Q: The target is a PadR family transcriptional regulator from Microbacterium.

Target sequence: MSDTMRDMSVTDLQFAVLSSLASGRRHGYGLLRDAEDQLEKSLPIATLYAALESMASKGWILPDGEEVVHKRTRRYYVLSTDGMQILKRRADQLAAQAQLAQRRLREVNGKAVTA

Starting antibody Fv, numbered sequentially along each chain: VH: EVQLVESGGGLVQPGGSLRLSCAASGFDISKSWMNWVRQAPGKGLEWVGEIYTHNNEVTTHYAESVKGRFTISRDDSKNSLYLQMNSLKTEDTAVYYCARTDTSSGGGDDYDRGLDPWGQGTTVTVSS VL: DIVMTQTPLSLSVTPGQPASISCKSSQSFLGDDARFVLNWVLQKPGQSPQRLIYELSNRASGVPDRFSGSGSGTDFTLKISRVEAEDVGVYYCMQSWEKYTFGQGTKLEIK

Folding the sequences together gives this model.
Amino acid sequence: MSDTMRDMSVTDLQFAVLSSLASGRRHGYGLLRDAEDQLEKSLPIATLYAALESMASKGWILPDGEEVVHKRTRRYYVLSTDGMQILKRRADQLAAQAQLAQRRLREVNGKAVTA
Amino acid sequence: EVQLVESGGGLVQPGGSLRLSCAASGFDISKSWMNWVRQAPGKGLEWVGEIYTHNNEVTTHYAESVKGRFTISRDDSKNSLYLQMNSLKTEDTAVYYCARTDTSSGGGDDYDRGLDPWGQGTTVTVSS
Amino acid sequence: DIVMTQTPLSLSVTPGQPASISCKSSQSFLGDDARFVLNWVLQKPGQSPQRLIYELSNRASGVPDRFSGSGSGTDFTLKISRVEAEDVGVYYCMQSWEKYTFGQGTKLEIK
Repeated sequence: MSDTMRDMSVTDLQFAVLSSLASGRRHGYGLLRDAEDQLEKSLPIATLYAALESMASKGWILPDGEEVVHKRTRRYYVLSTDGMQILKRRADQLAAQAQLAQRRLREVNGKAVTA
Repeated sequence: EVQLVESGGGLVQPGGSLRLSCAASGFDISKSWMNWVRQAPGKGLEWVGEIYTHNNEVTTHYAESVKGRFTISRDDSKNSLYLQMNSLKTEDTAVYYCARTDTSSGGGDDYDRGLDPWGQGTTVTVSS
Repeated sequence: DIVMTQTPLSLSVTPGQPASISCKSSQSFLGDDARFVLNWVLQKPGQSPQRLIYELSNRASGVPDRFSGSGSGTDFTLKISRVEAEDVGVYYCMQSWEKYTFGQGTKLEIK
């Protein structure tokens, strides 16, 4: 399991998509905007959409219906069970790394953490 | 290789009628969003109208300057687009282009990638 | 209808110098996000129009990287970092959100 998951690295963009879908069902534009907010940068539409295709082919996200709005088809996604597990594992890794970095920064200042 | 070729332009008097054709090759016109765009002599580009199919329903839209006088249609068996122009005015004098909306969906929502390809145009002159 | 307004309408540029064309729309698009609907079209002398930029900032196939598009809200810009002789023509911005409308065009000439 862990070796296989290690070989299937999760990019920052993929993590942003998984995190966005943890809040519920979203379509392409909604995912794009939320991913850009999380990553604090603009993304080409094609880059986001290629990630959606890749993640769907891996079974991390699942198609969840379509609708037509202003002559364009919206395509919705939800997290799969695998996607939720990947999101949780990656979120735990990032949280641990963040805590380590913050502790080391406090040690550089020569002080114990003050509340 | 995708290609569009317009034909049917010519000289017509005000109040007259003319039908333009646009032959498509390299793609299926019935699955595409198609447009007519015109350019009066020495002027800029003006969108005339569109035709597309969504959920098995054919839809057309027109610029206000031509609404009620122009009709866009297509013949899927001939892979061809048409512009029927009635009650022509001198203001309708222009080169008429057909153009395809390049749509994409990838893994997300449909979106337009502009107009591509364009035909080479056919000239309509409305003059007494 | 959505009105697209370009400035300047004419531009004369020394080869190798930059050029900038402004395009303003009369209203915003999809949540002030024009990436789905804002395009630039080039018409070279004696030719049909051709796609230049789509999705606000994506270059069409064969368009050199000296061309760039940007903008937000109702204000959009096409930049050419170093103008070359082959860039002569008329540049149009276009929106495809509701019906299609073009700017008036900006004629680029080499001096």

A: Every structure and binding outcome here comes from computation, not from measurement.

Q: What happens with heavy H54F and heavy S105I together?

A: This mutant ranks worse than the starting design, which stays the baseline. In CDR-H2, heavy H54 rests against target V68 and hydrogen-bonds to target T73. Phenylalanine spreads over target E66, E67 and V68, but its ring cannot form that bond. In CDR-H3, heavy S105 only grazes target Y49 and R75, and isoleucine finds no lasting partner. The lost bond may matter, but contacts also shift elsewhere, and neither replacement can be blamed alone.

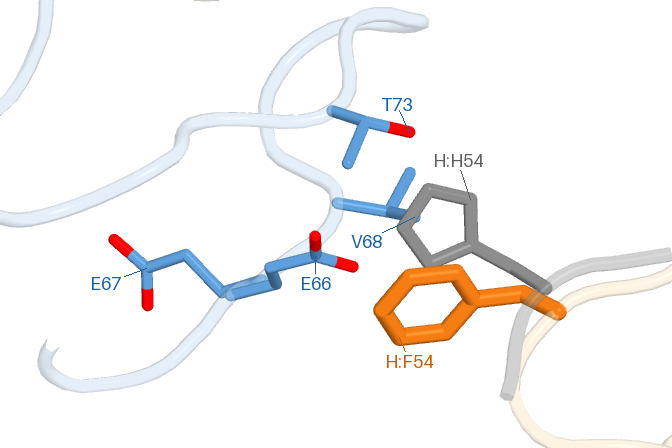
Heavy H54F near target E66, E67, V68 and T73, with the old binder overlaid on the new pose (old side chain gray, new orange, target residues blue). Throughout, dashed lines are the polar contacts of just the one model drawn; a bond that most other predictions lack is treated as absent in the text.

Q: How about heavy Y111F, in CDR-H3?

A: It is predicted to bind far more weakly. The tyrosine lies against target I45 and Y49, whereas the mutant cannot be placed reliably on the target. Only a hydroxyl is removed, which suggests that this group matters, though it has no hydrogen bond to the target in the baseline to explain why.

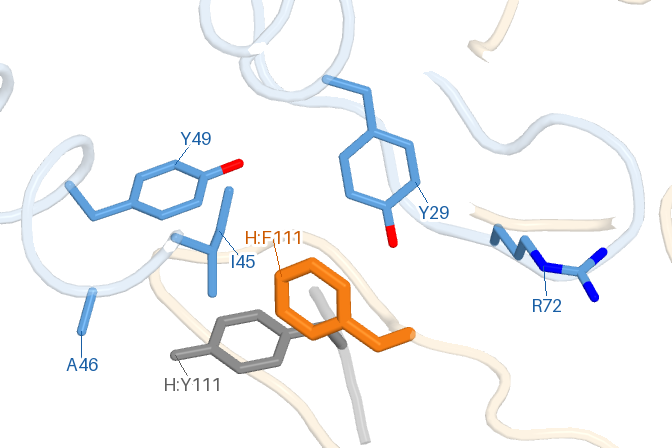
Heavy Y111F beside target I45, A46 and Y49.

Q: What does pairing heavy G106K with light L30V do?

A: The pair underperforms in silico. Heavy G106 in CDR-H3 just brushes target E53, while lysine reaches target Y49. Light L30 in CDR-L1 touches target Y29 and bonds to it through the backbone; valine keeps neither contact. Heavy D109 and Y111 gain hydrogen bonds to target Y49, but heavy G108 loses its bond to target R75, and heavy D109 lets go of target H27. That looks like a poor trade, which either replacement could cause.

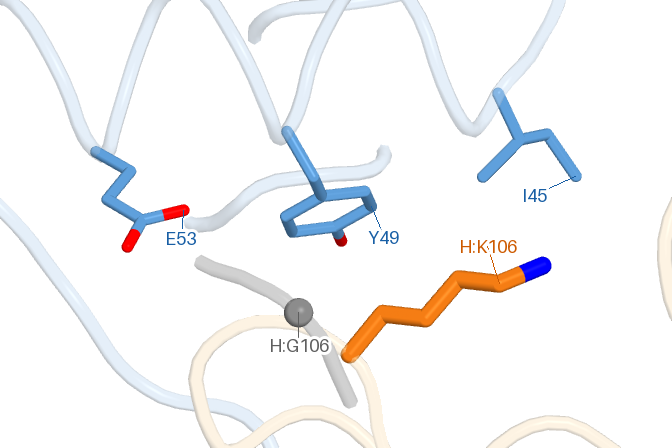
Heavy G106K with target I45, Y49 and E53.

Q: And heavy Y52L, in CDR-H2?

A: This mutant is predicted to bind more tightly and becomes the baseline. Tyrosine and leucine both sit against target K71, so the contact does not need an aromatic ring. A smaller aliphatic side chain may fit the lysine's hydrocarbon stem better, but the contacts alone do not explain the gain.

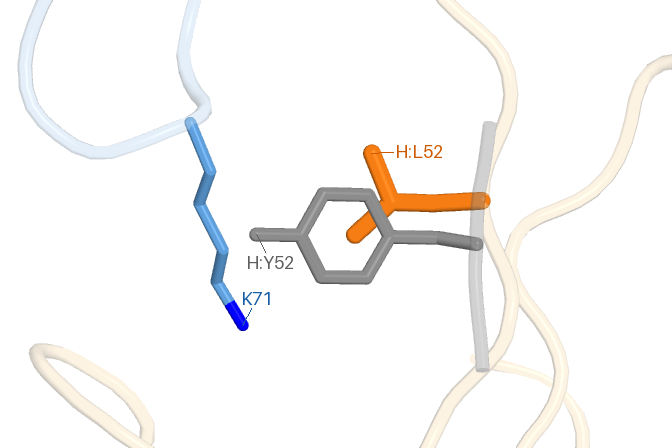
Heavy Y52L next to target K71.

Q: How does heavy G108V fare on that baseline?

A: It ranks far worse. The backbone of this CDR-H3 glycine hydrogen-bonds to target R75, and with valine no dependable bound arrangement emerges. Glycine fits tight spaces and adopts backbone angles that a branched residue resists, so crowding or loop strain is a plausible cause.

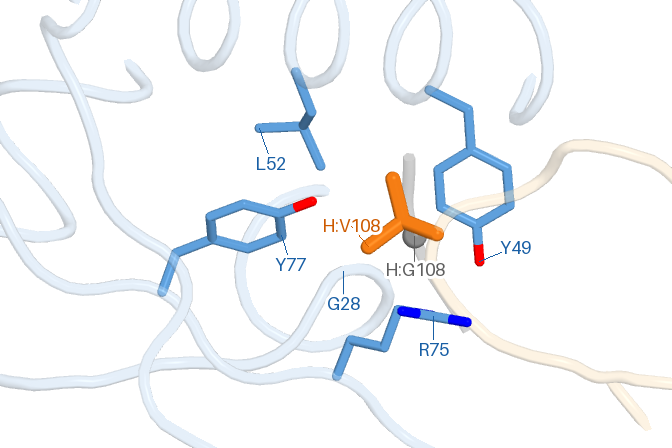
Heavy G108V among target Y49, L52, R75 and Y77.

Q: What about its neighbor, with heavy D109Y?

A: That replacement is predicted to be very harmful. The aspartate nestles against target H27, G28 and R74, hydrogen-bonding to target H27 and to the backbone of target G28, Y29 and R75. The mutant's position on the target is uncertain. A compact carboxylate can accept hydrogen bonds from several directions, which a bulky phenol probably cannot reproduce.

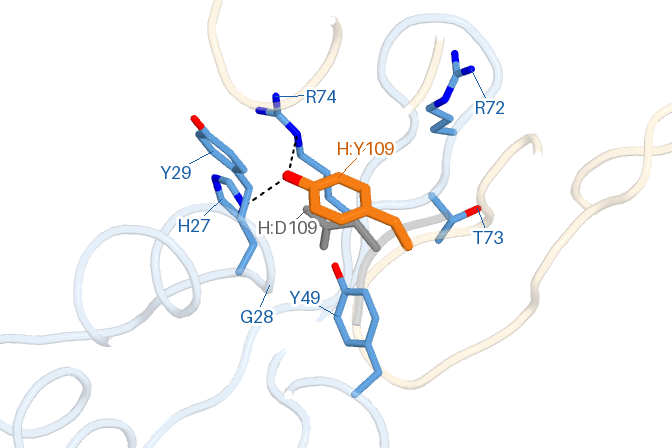
Heavy D109Y with target H27, G28, Y29 and R74.

Q: What comes of heavy W33Y, in CDR-H1?

A: It underperforms badly in silico. Tryptophan covers target K71 and R72. Tyrosine stays against target K71 and adds a hydrogen bond to its backbone, but leaves target R72. Bonds from heavy D110 to target T73 and from light D33 to target Y29 also disappear. The broad indole surface seems to be worth more than the new bond.

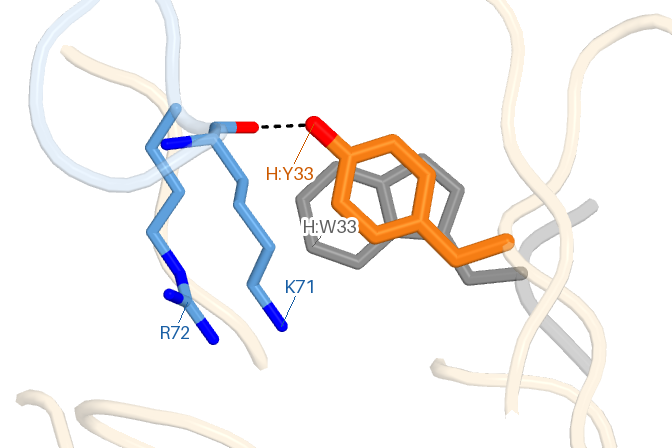
Heavy W33Y beside target K71 and R72.

Q: Does light L30E change anything?

A: It is predicted to be harmless, ranking about level with the baseline, and is not kept. The backbone bond from light L30 to target Y29 goes, as does the bond from light D33 to the same tyrosine, and glutamate makes no persistent contact. These bonds appear to contribute little here.

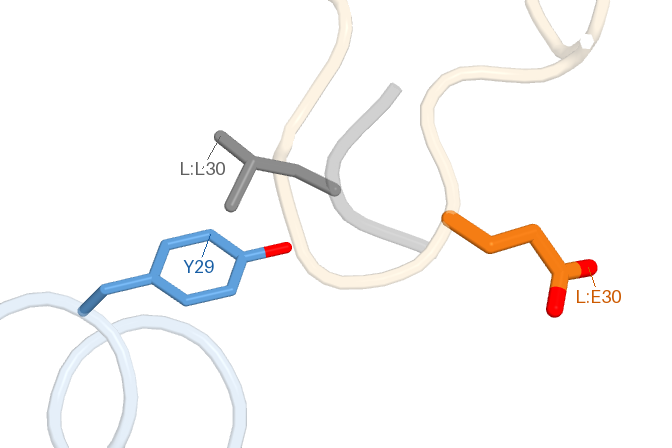
Light L30E near target Y29.

Q: Suppose heavy Y111F is combined with light F36W?

A: Predicted binding is much weaker. In the baseline, heavy Y111 meets target I45 and Y49, while light F36 in CDR-L1 meets target Y29, L32 and I45. The mutant's complex is too uncertain to read contacts from. Heavy Y111F alone has a similar effect on the starting design, so the tryptophan offers no evident rescue, and its own effect is unknown.

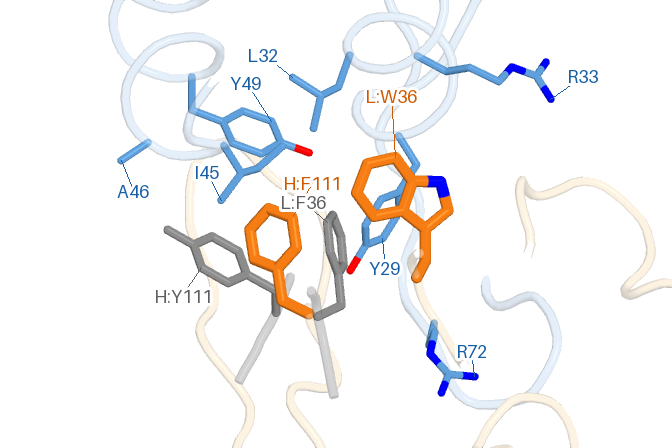
Heavy Y111F and light F36W around target Y29, L32, I45 and Y49.

Q: Where does heavy G108S rank?

A: Far worse than the baseline. Glycine's backbone bond to target R75 again gives way to a complex that cannot be modelled with confidence. Serine is small and polar, so valine's branching and greasiness are unlikely to be the whole problem. Even a modest side chain may be too much.

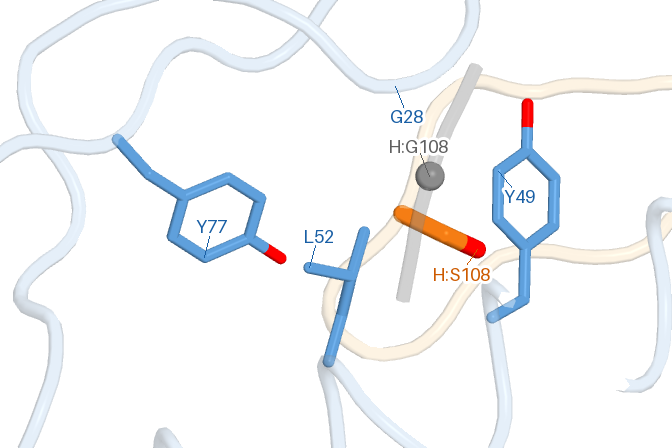
Heavy G108S among target G28, Y49, L52 and Y77.

Q: What is the result of light F36L with light W97Q?

A: Together they outperform the baseline in silico, and both are carried forward alongside heavy Y52L. Leucine at light 36 keeps target Y29 but gives up target L32 and I45. In CDR-L3, glutamine at light 97 keeps target H70 but loses tryptophan's contact and backbone bond with target R72. Meanwhile, light R35 gains a hydrogen bond to target Y29 and light E55 settles against target I45, although heavy D110 loses a bond to target T73. Smaller side chains may let their neighbors fit better, but neither replacement can take the credit alone.

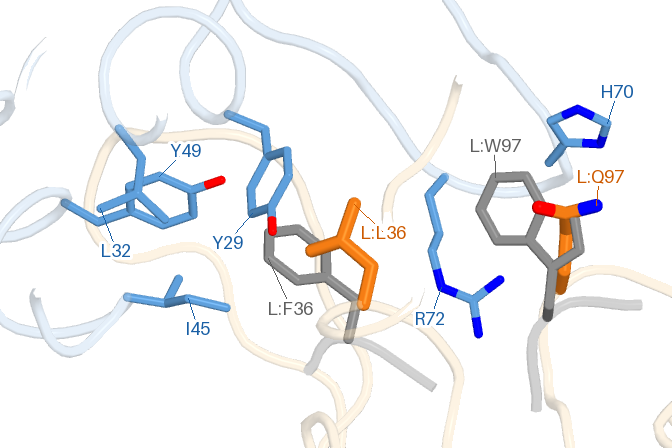
Light F36L and W97Q with target Y29, L32, I45, H70 and R72.

Q: From there, what does heavy G108D do?

A: The mutant is predicted to bind far more weakly. Glycine still bonds to target R75 in this baseline, while aspartate yields no trustworthy placement. An acid might seem a good match for a nearby arginine, but hydrophobic, polar and charged replacements all fare alike here, pointing to a need for glycine's size or flexibility.

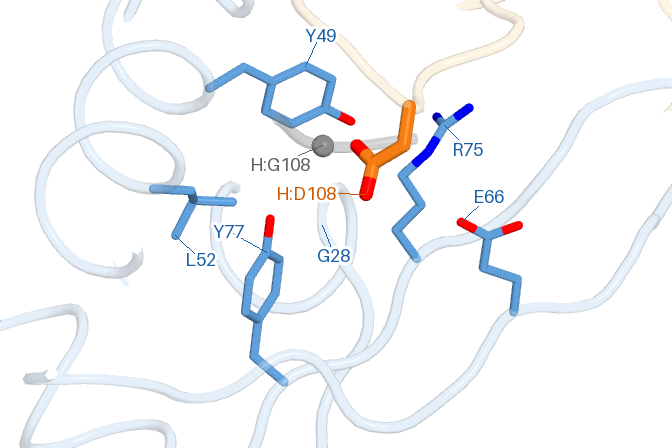
Heavy G108D, overlaid on the earlier design's pose, near target Y49, L52, R75 and Y77.

Q: How do heavy W33L and heavy D112N fare together?

A: They rank much worse. Leucine loses the hold that heavy W33 has on target K71 and R72. In CDR-H3, neutral asparagine reduces the salt bridge between heavy D112 and target R72 to a glancing touch. Heavy H54 and D110 also lose contacts along target K71 to T73. Both replacements withdraw support from the same arginine, which probably loosens this stretch, though their shares cannot be separated.

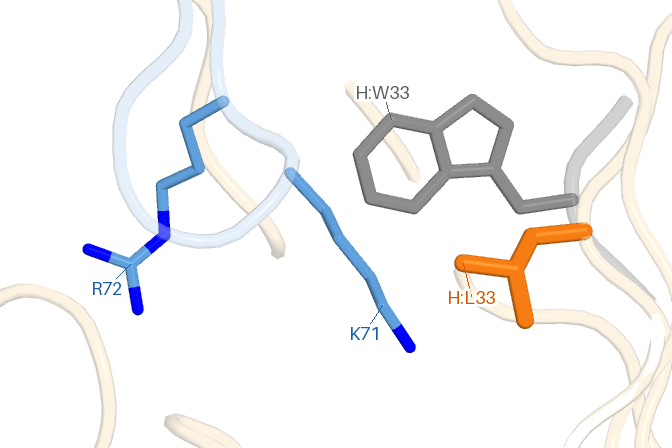
Heavy W33L beside target K71 and R72.

Q: And heavy D102T with light L36F?

A: This combination is predicted to be strongly harmful. Restoring phenylalanine at light 36 keeps target Y29 and regains target I45, but light D33 and R35 lose their hydrogen bonds to target Y29. Heavy position 102, in CDR-H3, has no sustained target contact with either side chain. The ring may disturb its neighbors, or the aspartate may help shape its own loop; this mutant cannot distinguish the two.

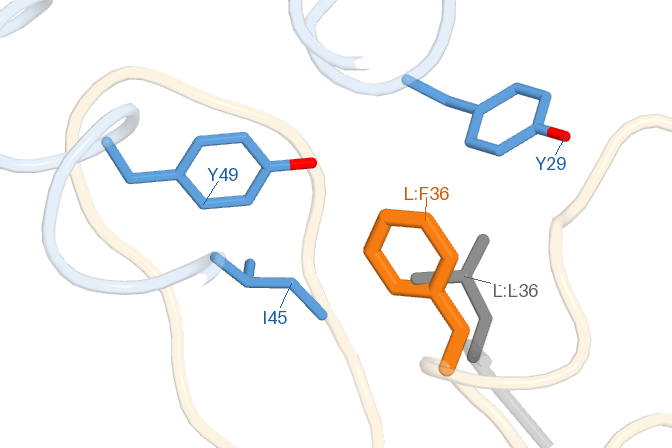
Light L36F with target Y29, I45 and Y49.

Q: What does heavy D109Y do on the present baseline?

A: It again underperforms by a wide margin in silico, this time with readable contacts. Tyrosine presses against target G28, Y29, I45, Y49 and R74, and its backbone bonds to target Y49. However, aspartate's hydrogen bonds to target H27 and to the backbone of target G28, Y29 and R75 are gone. Added surface contact apparently cannot make up for that polar network.

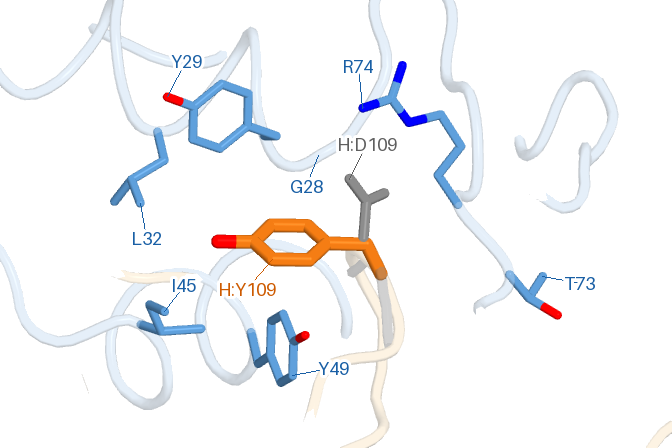
Heavy D109Y among target G28, Y29, I45, Y49 and R74.

Q: Which design is best overall?

A: The one carrying heavy Y52L, light F36L and light W97Q. It ranks better than the start, and its interface is predicted with moderate confidence.

Its sequence: VH: EVQLVESGGGLVQPGGSLRLSCAASGFDISKSWMNWVRQAPGKGLEWVGEILTHNNEVTTHYAESVKGRFTISRDDSKNSLYLQMNSLKTEDTAVYYCARTDTSSGGGDDYDRGLDPWGQGTTVTVSS VL: DIVMTQTPLSLSVTPGQPASISCKSSQSFLGDDARLVLNWVLQKPGQSPQRLIYELSNRASGVPDRFSGSGSGTDFTLKISRVEAEDVGVYYCMQSQEKYTFGQGTKLEIK

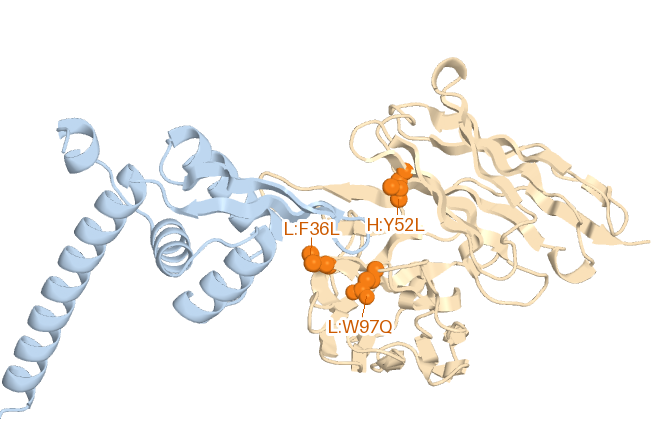
The whole final complex, target pale blue and binder pale orange, with heavy Y52L, light F36L and light W97Q as orange spheres.

Q: What does this target want from a binder?

A: The predictions favor an interface centered on CDR-H3. They call for glycine at heavy 108, bonding through its backbone to target R75; aspartate at heavy 109, bonding around target H27 to Y29; and tyrosine at heavy 111, against target I45 and Y49.

The target's basic stretch is met by the broad ring of heavy W33 and by acids: heavy E50, D110 and D112 pair with target K71, R75 and R72, respectively. The case for those acids rests mainly on modelled contacts, since none is replaced alone.

Around this core, the predictions favor smaller side chains: leucine at heavy 52, and leucine at light 36 together with glutamine at light 97. Light 30 tolerates glutamate. They argue against adding a side chain at heavy 108, putting a bulky aromatic at heavy 109, removing the hydroxyl at heavy 111 or shrinking the ring at heavy 33.